Interviewer: The target is a DUF4280 domain-containing protein from Flavobacteriales: MPQEITETAKLQCDQGTITTALKVTSQQFAKINNKLQATEEDKQANVNIMPFGQCKLKPTTSGYLPCMPAPIKWENTSFSTIDGKKELNSASCIQCAIGGKITFTDTGGNDFVSSETE

The starting nanobody, numbered sequentially rather than by an antibody scheme, is: EVQLLESGGGEVQPGGSLRLSCAASGFTFRILYESWYRQAPGKQREWVSEIDEDGTIYYAESVKGRFTISRDNAKNTLYLQMSSLRAEDTAVYYCAKFTRVSPGPLRLHWGQGTLVTVKP

Predicted structure:
Amino acid sequence: MPQEITETAKLQCDQGTITTALKVTSQQFAKINNKLQATEEDKQANVNIMPFGQCKLKPTTSGYLPCMPAPIKWENTSFSTIDGKKELNSASCIQCAIGGKITFTDTGGNDFVSSETE
Amino acid sequence: EVQLLESGGGEVQPGGSLRLSCAASGFTFRILYESWYRQAPGKQREWVSEIDEDGTIYYAESVKGRFTISRDNAKNTLYLQMSSLRAEDTAVYYCAKFTRVSPGPLRLHWGQGTLVTVKP
């Protein structure tokens, strides 16, 4: 079952070399464990989605070029909304126009809510 | 709005040469890089060459020494001079610019592509 995503959730690009933390700016009131919940509008390069180190899709003889992410649109979003914006969940992904796929490797502030409290 | 239009594709014999052009129109606030990509039938799009904001030029290993990227800022045009062409270079070639048109989000803009066919 997909879990809700908050700020600090770890993102990875399948063509990147490091993971980065999601930043939430789309809303300022809905929280889980005092961390803002992410929405489909948290998709801006160098605002919400930070560079993933180097990009393996740009190989040169001396190494890979730096990642400059070009996120398109969050997919597999939740039906639930915050202020008319669809929530993100652990199954959500966003494609980079260069060709990488950006996914979550953790949910941020939501880990303990799912299994122990049900 | 940024618009990119590639031209210069066509058929060529192995070992031949072609010069691709990418004419850009529209206002840009800042260009972080300009690139060429290519996509052969049934394959994923592949990065070919790039000029970054500082003017540093990069090539994929498969084209280094055979292709030369350049730009003419007065004509707002990016070029790819291709030489020593091989059958494996057959693809639709796309130019791309990573830029912003105003204070706001960065965007990757693509052209429509131009077909290069190297006869077997």

Designer: Every structure and outcome here is a computed prediction, with no experimental confirmation.

Interviewer: The binder's Y58, in CDR2, rests against target T60 and L65. Would Y58V strengthen the grip?

Designer: No, the predicted grip is far weaker, so the starting design remains the template, the best so far and the basis for each mutant. The mutant has no reliable placement on the target. Valine is short and branches near the backbone, so it probably cannot cover the surface that the ring reaches.

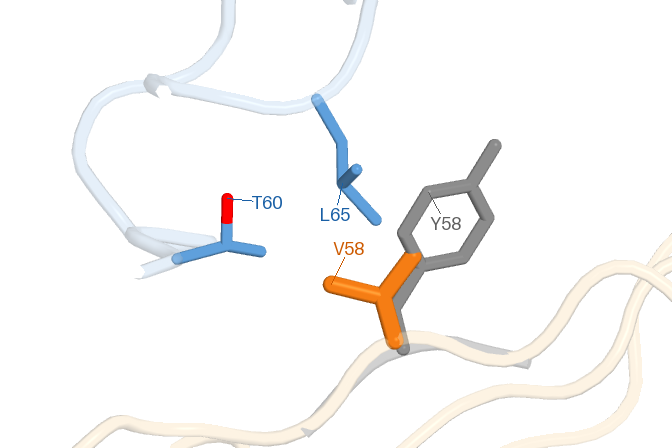
Binder Y58V is overlaid on the template's pose near target T60 and L65, with the old side chain gray, the new one orange and target residues blue. Dashes in these pictures mark polar contacts in a single prediction; the text counts only contacts that most of the models share.

Interviewer: Suppose Y58R puts a longer side chain beside target T60 and L65. What happens to binding?

Designer: Predicted binding decreases sharply, and Y58 stays. Again no convincing complex forms. Length alone seems insufficient: arginine is flexible and charged, which may suit the target's leucine and threonine methyl group less than a flat ring does.

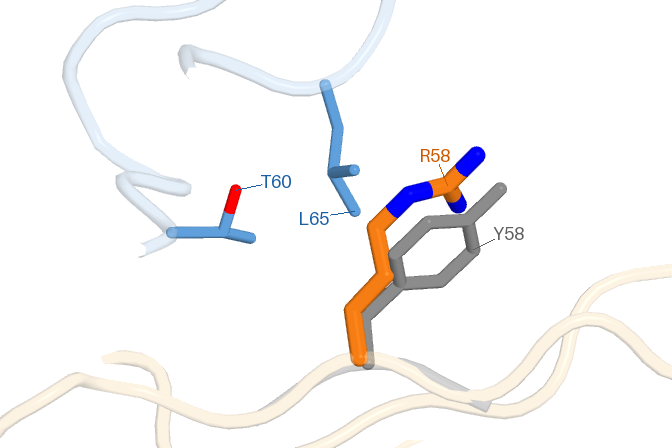
Binder Y58R is overlaid on the template's pose beside target T60 and L65.

Interviewer: In CDR1, Y33 hydrogen bonds to target K58 and lies against target M68. In what direction, if any, would Y33R move binding?

Designer: Downward in the prediction, so the template keeps Y33. The mutant's position on the target is uncertain. A plausible reason is that arginine brings a positive charge toward the target's lysine while removing an aromatic partner for its methionine.

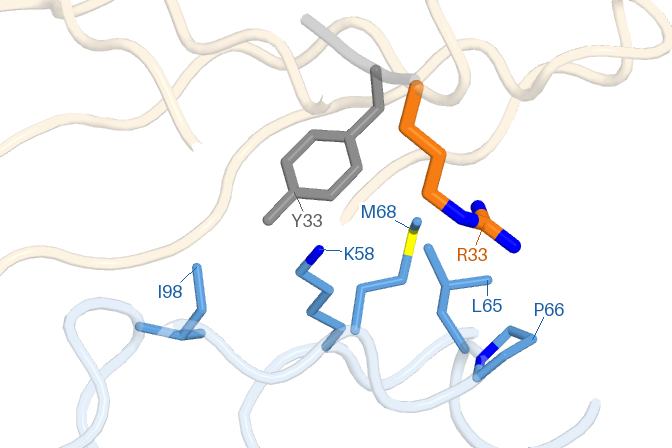
Binder Y33R is shown with target K58, L65, P66, M68 and I98.

Interviewer: L108, in CDR3, nestles against target A70, A97 and I98. How does L108Y stack up against the template?

Designer: Far behind it on predicted binding, and leucine stays. No dependable binding arrangement emerges. Those target residues form a small nonpolar patch, and tyrosine may be too long and rigid for it, with a hydroxyl that is costly to bury without a partner.

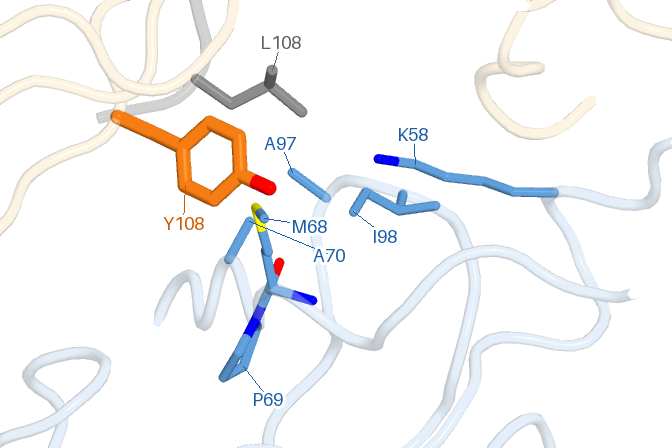
Binder L108Y is shown with target K58, M68, P69, A70, A97 and I98.

Interviewer: Also in CDR3, P105 touches target Q44. Would P105S tighten the hold?

Designer: No, it loosens the modelled hold and is not kept. Serine makes no consistent target contact, although the binder's W110 gains one with target A97. I infer that this gain does not make up for leaving the target's Q44.

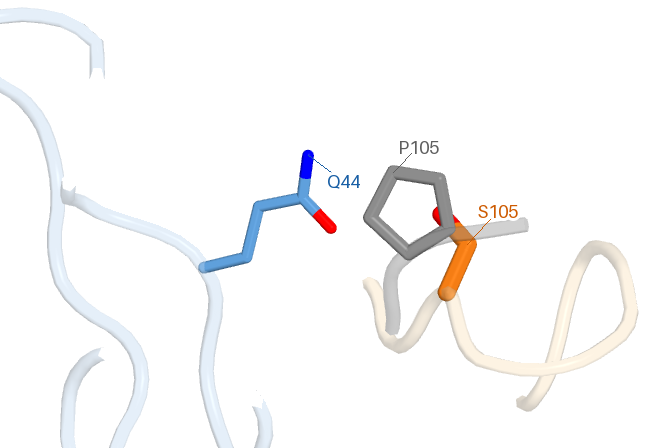
Binder P105S is shown with target Q44.

Interviewer: What happens if that proline beside target Q44 becomes arginine, P105R?

Designer: Predicted binding stays about where it was, and the template keeps proline. Arginine preserves the contact with target Q44, and the binder's L106 now meets target N46. Taken with serine, this suggests that reaching the target's glutamine matters more than proline's rigidity.

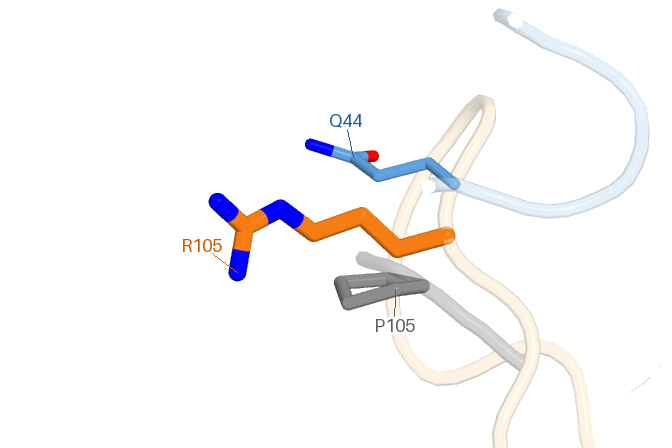
Binder P105R is shown with target Q44.

Interviewer: D52, in CDR2, has no consistent contact with the target. Which way, if any, would D52Y move binding?

Designer: Upward, by the prediction, and this mutant becomes the template. Y52 grazes target L65, P66 and M68, while the binder's E50 now lies against target K58, its existing salt-bridge partner. The ring may cover some nonpolar surface and help settle that neighbouring pair, though its own contacts are light.

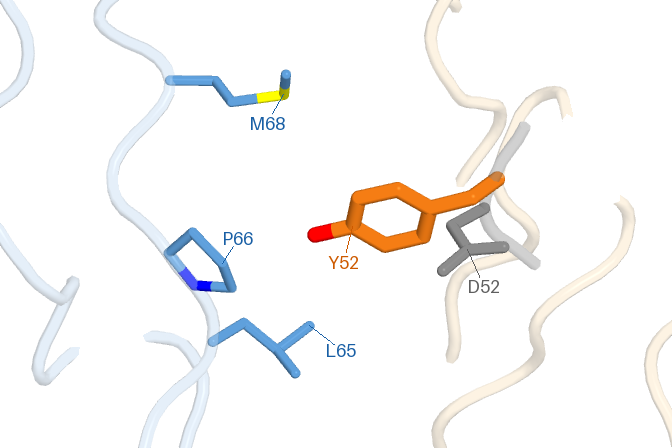
Binder D52Y is shown with target L65, P66 and M68.

Interviewer: Y59, in CDR2, only brushes target P59 and T60. How does Y59N compare with the new template?

Designer: Its computed binding falls far behind, so Y59 stays. Asparagine brushes the same residues, and the contacts do not explain the loss. The tyrosine might support the nanobody's own structure around Y58, but that is conjecture.

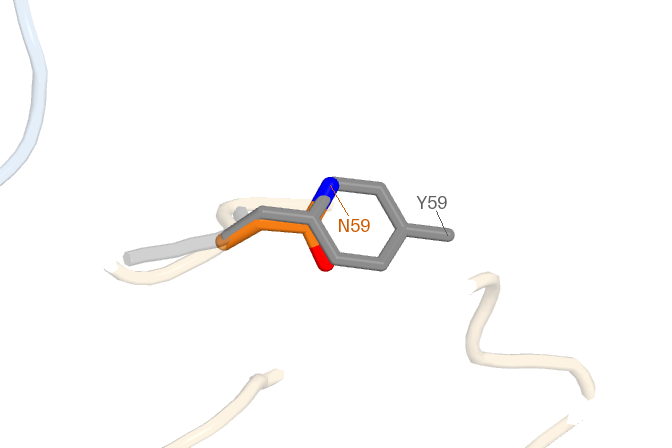
Binder Y59N is shown with no target residue near enough to draw.

Interviewer: The binder's Y52 lightly touches target L65, P66 and M68. Would removing its hydroxyl with Y52F strengthen the grip?

Designer: No, the expected grip is much weaker, and Y52 stays. The mutant cannot be placed with confidence. Since only the hydroxyl differs, that group appears important when a ring sits here, yet no hydrogen bond from it to the target is evident to explain why.

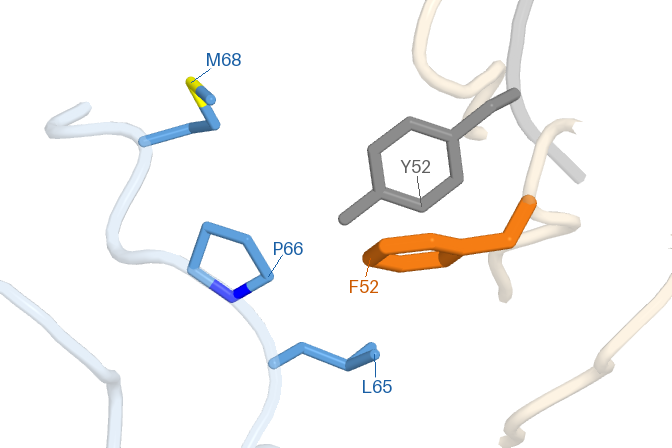
Binder Y52F is shown with target L65, P66 and M68.

Interviewer: In the template, F98 of CDR3 sits against target M68 and A70. What does F98W do to binding?

Designer: Predicted binding decreases, so the substitution is dropped. Tryptophan keeps both contacts and adds target P69 and I98, but the binder's E50 loses its close fit against target K58. The larger ring may shift the interface at that pair's expense. Touching more residues need not mean fitting better.

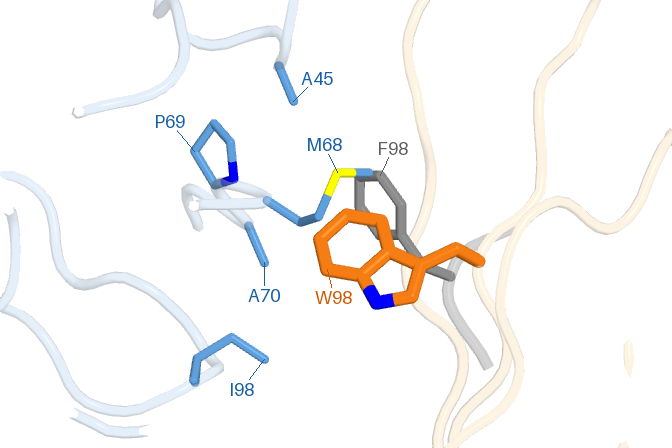
Binder F98W is shown with target A45, M68, P69, A70 and I98.

Interviewer: Y58H swaps the binder's ring against target T60 and L65 for a different one. In what direction, if any, does binding move?

Designer: Steeply downward in the prediction, leaving the template unchanged. There is no trustworthy bound arrangement. Histidine is aromatic but smaller and more polar, so the site probably depends on tyrosine's broader face, its hydroxyl, or both.

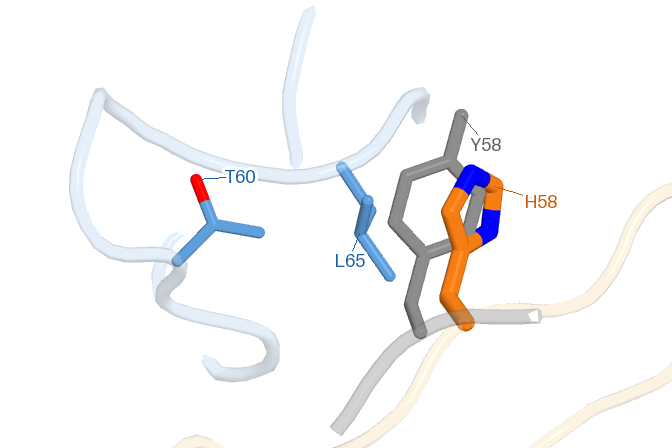
Binder Y58H is shown with target T60 and L65.

Interviewer: Y52N replaces the binder's ring skimming target L65, P66 and M68 with a small polar group. How does it stack up?

Designer: Far behind the template on modelled binding, so it is not kept. Asparagine finds no lasting target contact. The binder also loses the packing of E50 against target K58 and of P105 against target Q44. Hydrogen-bonding ability without tyrosine's reach seems insufficient.

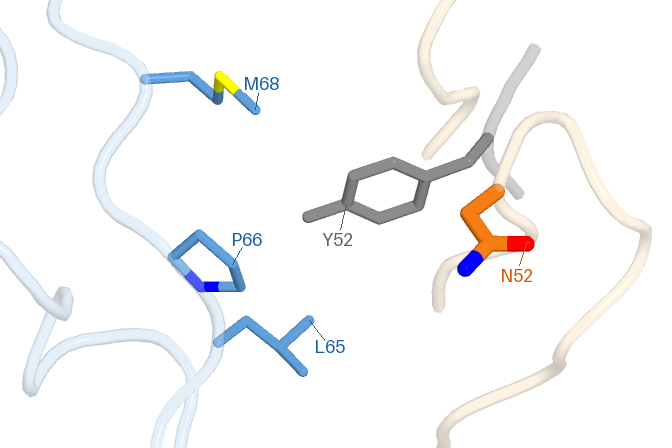
Binder Y52N is shown with target L65, P66 and M68.

Interviewer: Would Y58L, a purely nonpolar replacement for the ring on target T60 and L65, strengthen binding?

Designer: No, predicted binding weakens greatly, and Y58 remains. The mutant lacks a credible docking position. Nonpolar character alone apparently falls short, perhaps because branched leucine cannot reproduce a long, flat surface.

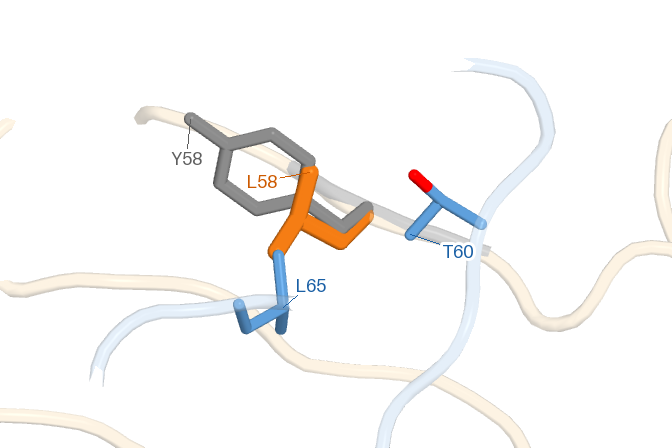
Binder Y58L is overlaid on the template's pose beside target T60 and L65.

Interviewer: Suppose Y52L puts leucine where the binder's tyrosine grazes target L65, P66 and M68. What happens?

Designer: Computed binding decreases, and the template keeps Y52. Leucine makes no stable contact with the target. Tyrosine's combination of reach and a polar tip seems to suit this position best, though the contacts do not explain why leucine costs less than phenylalanine.

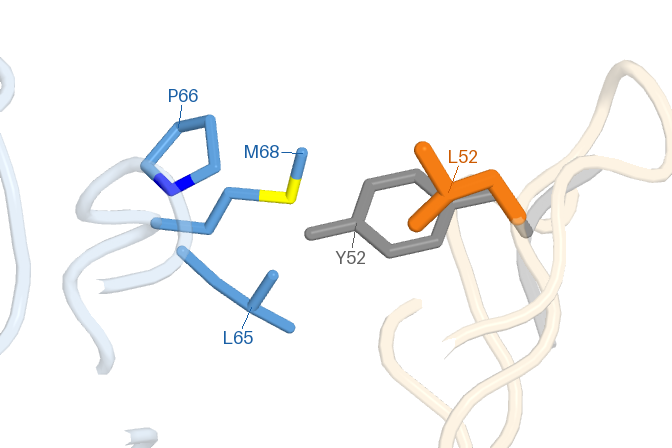
Binder Y52L is shown with target L65, P66 and M68.

Interviewer: F98Y adds a hydroxyl to the binder's ring against target M68 and A70. Which way, if any, does binding go?

Designer: Upward in the prediction, so F98Y joins D52Y in the template. Y98 lies against target M68 and P69 and hydrogen bonds to the backbone of P69. Proline has no backbone NH, so the likely partner is its carbonyl oxygen. Tyrosine probably gains by supplying that bond without tryptophan's width.

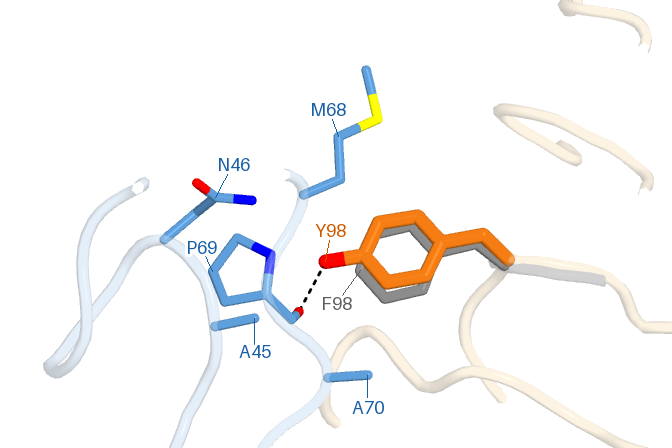
Binder F98Y is shown with target A45, N46, M68, P69 and A70.

Interviewer: E50, in CDR2, lies against target K58 and forms a salt bridge with it. How does E50T compare with this template?

Designer: It is far behind on predicted binding, and E50 stays. No well-defined complex appears. Threonine is shorter and uncharged, so it probably leaves the target's lysine in the interface without a countercharge.

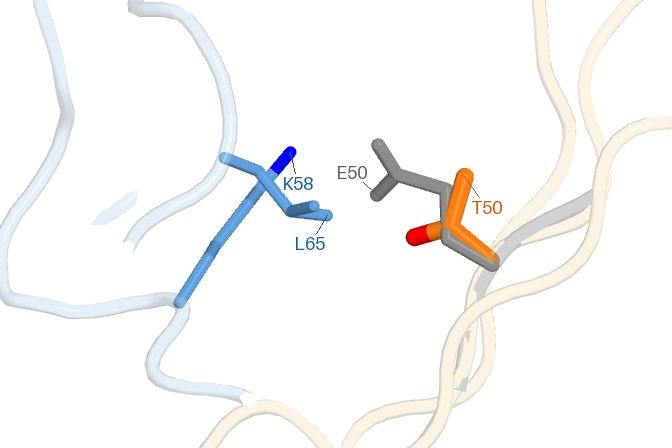
Binder E50T is overlaid on the template's pose beside target K58 and L65.

Interviewer: The binder's Y58 still rests on target T60 and L65. Would Y58I improve the grip?

Designer: No, the modelled grip is far weaker, and the template stands. The mutant has no reliable orientation on the target. Like valine, isoleucine branches near the backbone and presumably cannot stand in for the ring's broad face.

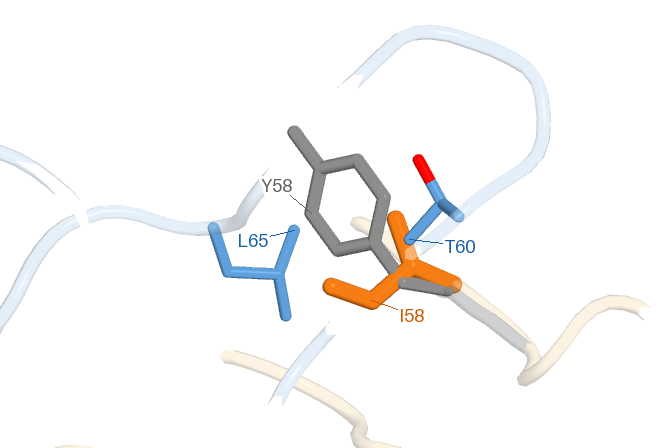
Binder Y58I is overlaid on the template's pose beside target T60 and L65.

Interviewer: Which design ranks best overall?

Designer: The one carrying D52Y and F98Y. Its predicted binding is far better than the starting design's, with moderate confidence in the modelled interface. Its sequence is: EVQLLESGGGEVQPGGSLRLSCAASGFTFRILYESWYRQAPGKQREWVSEIYEDGTIYYAESVKGRFTISRDNAKNTLYLQMSSLRAEDTAVYYCAKYTRVSPGPLRLHWGQGTLVTVKP

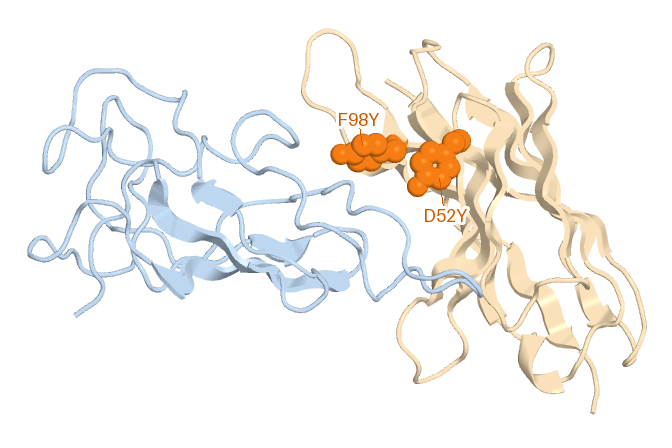
The whole final complex shows the target in pale blue and the binder in pale orange, with the binder's Y52 and Y98 as orange spheres.

Interviewer: What does this target want from a binder?

Designer: The predictions favor aromatic side chains laid over the target's loops, around a charge pair. Target K58 takes a salt bridge from the binder's E50 and a hydrogen bond from its Y33, while framework W47 covers target K58, P59, T60 and L65. Target M68 is met by the binder's Y33, Y52 and Y98, and Y98 also bonds to the backbone of target P69. Against target T60 and L65, the binder's Y58 far outranks every replacement tried.

Elsewhere, they favor a moderately sized nonpolar residue, leucine, at binder position 108 against target A70 and A97, and proline or arginine at 105 to reach target Q44. The binder's Y59 is worth keeping despite its faint contacts. Framework E61 and K64 meet target T61, but like W47 they are not varied, so their importance is untested.

On the binder, the predictions argue against threonine in place of the acid at 50, arginine at 33, serine at 105, and oversized rings such as tryptophan at 98 or tyrosine at 108. They disfavor aliphatic, charged or smaller ring replacements at 58. At 52 and 98, they favor tyrosine with both its ring and its hydroxyl.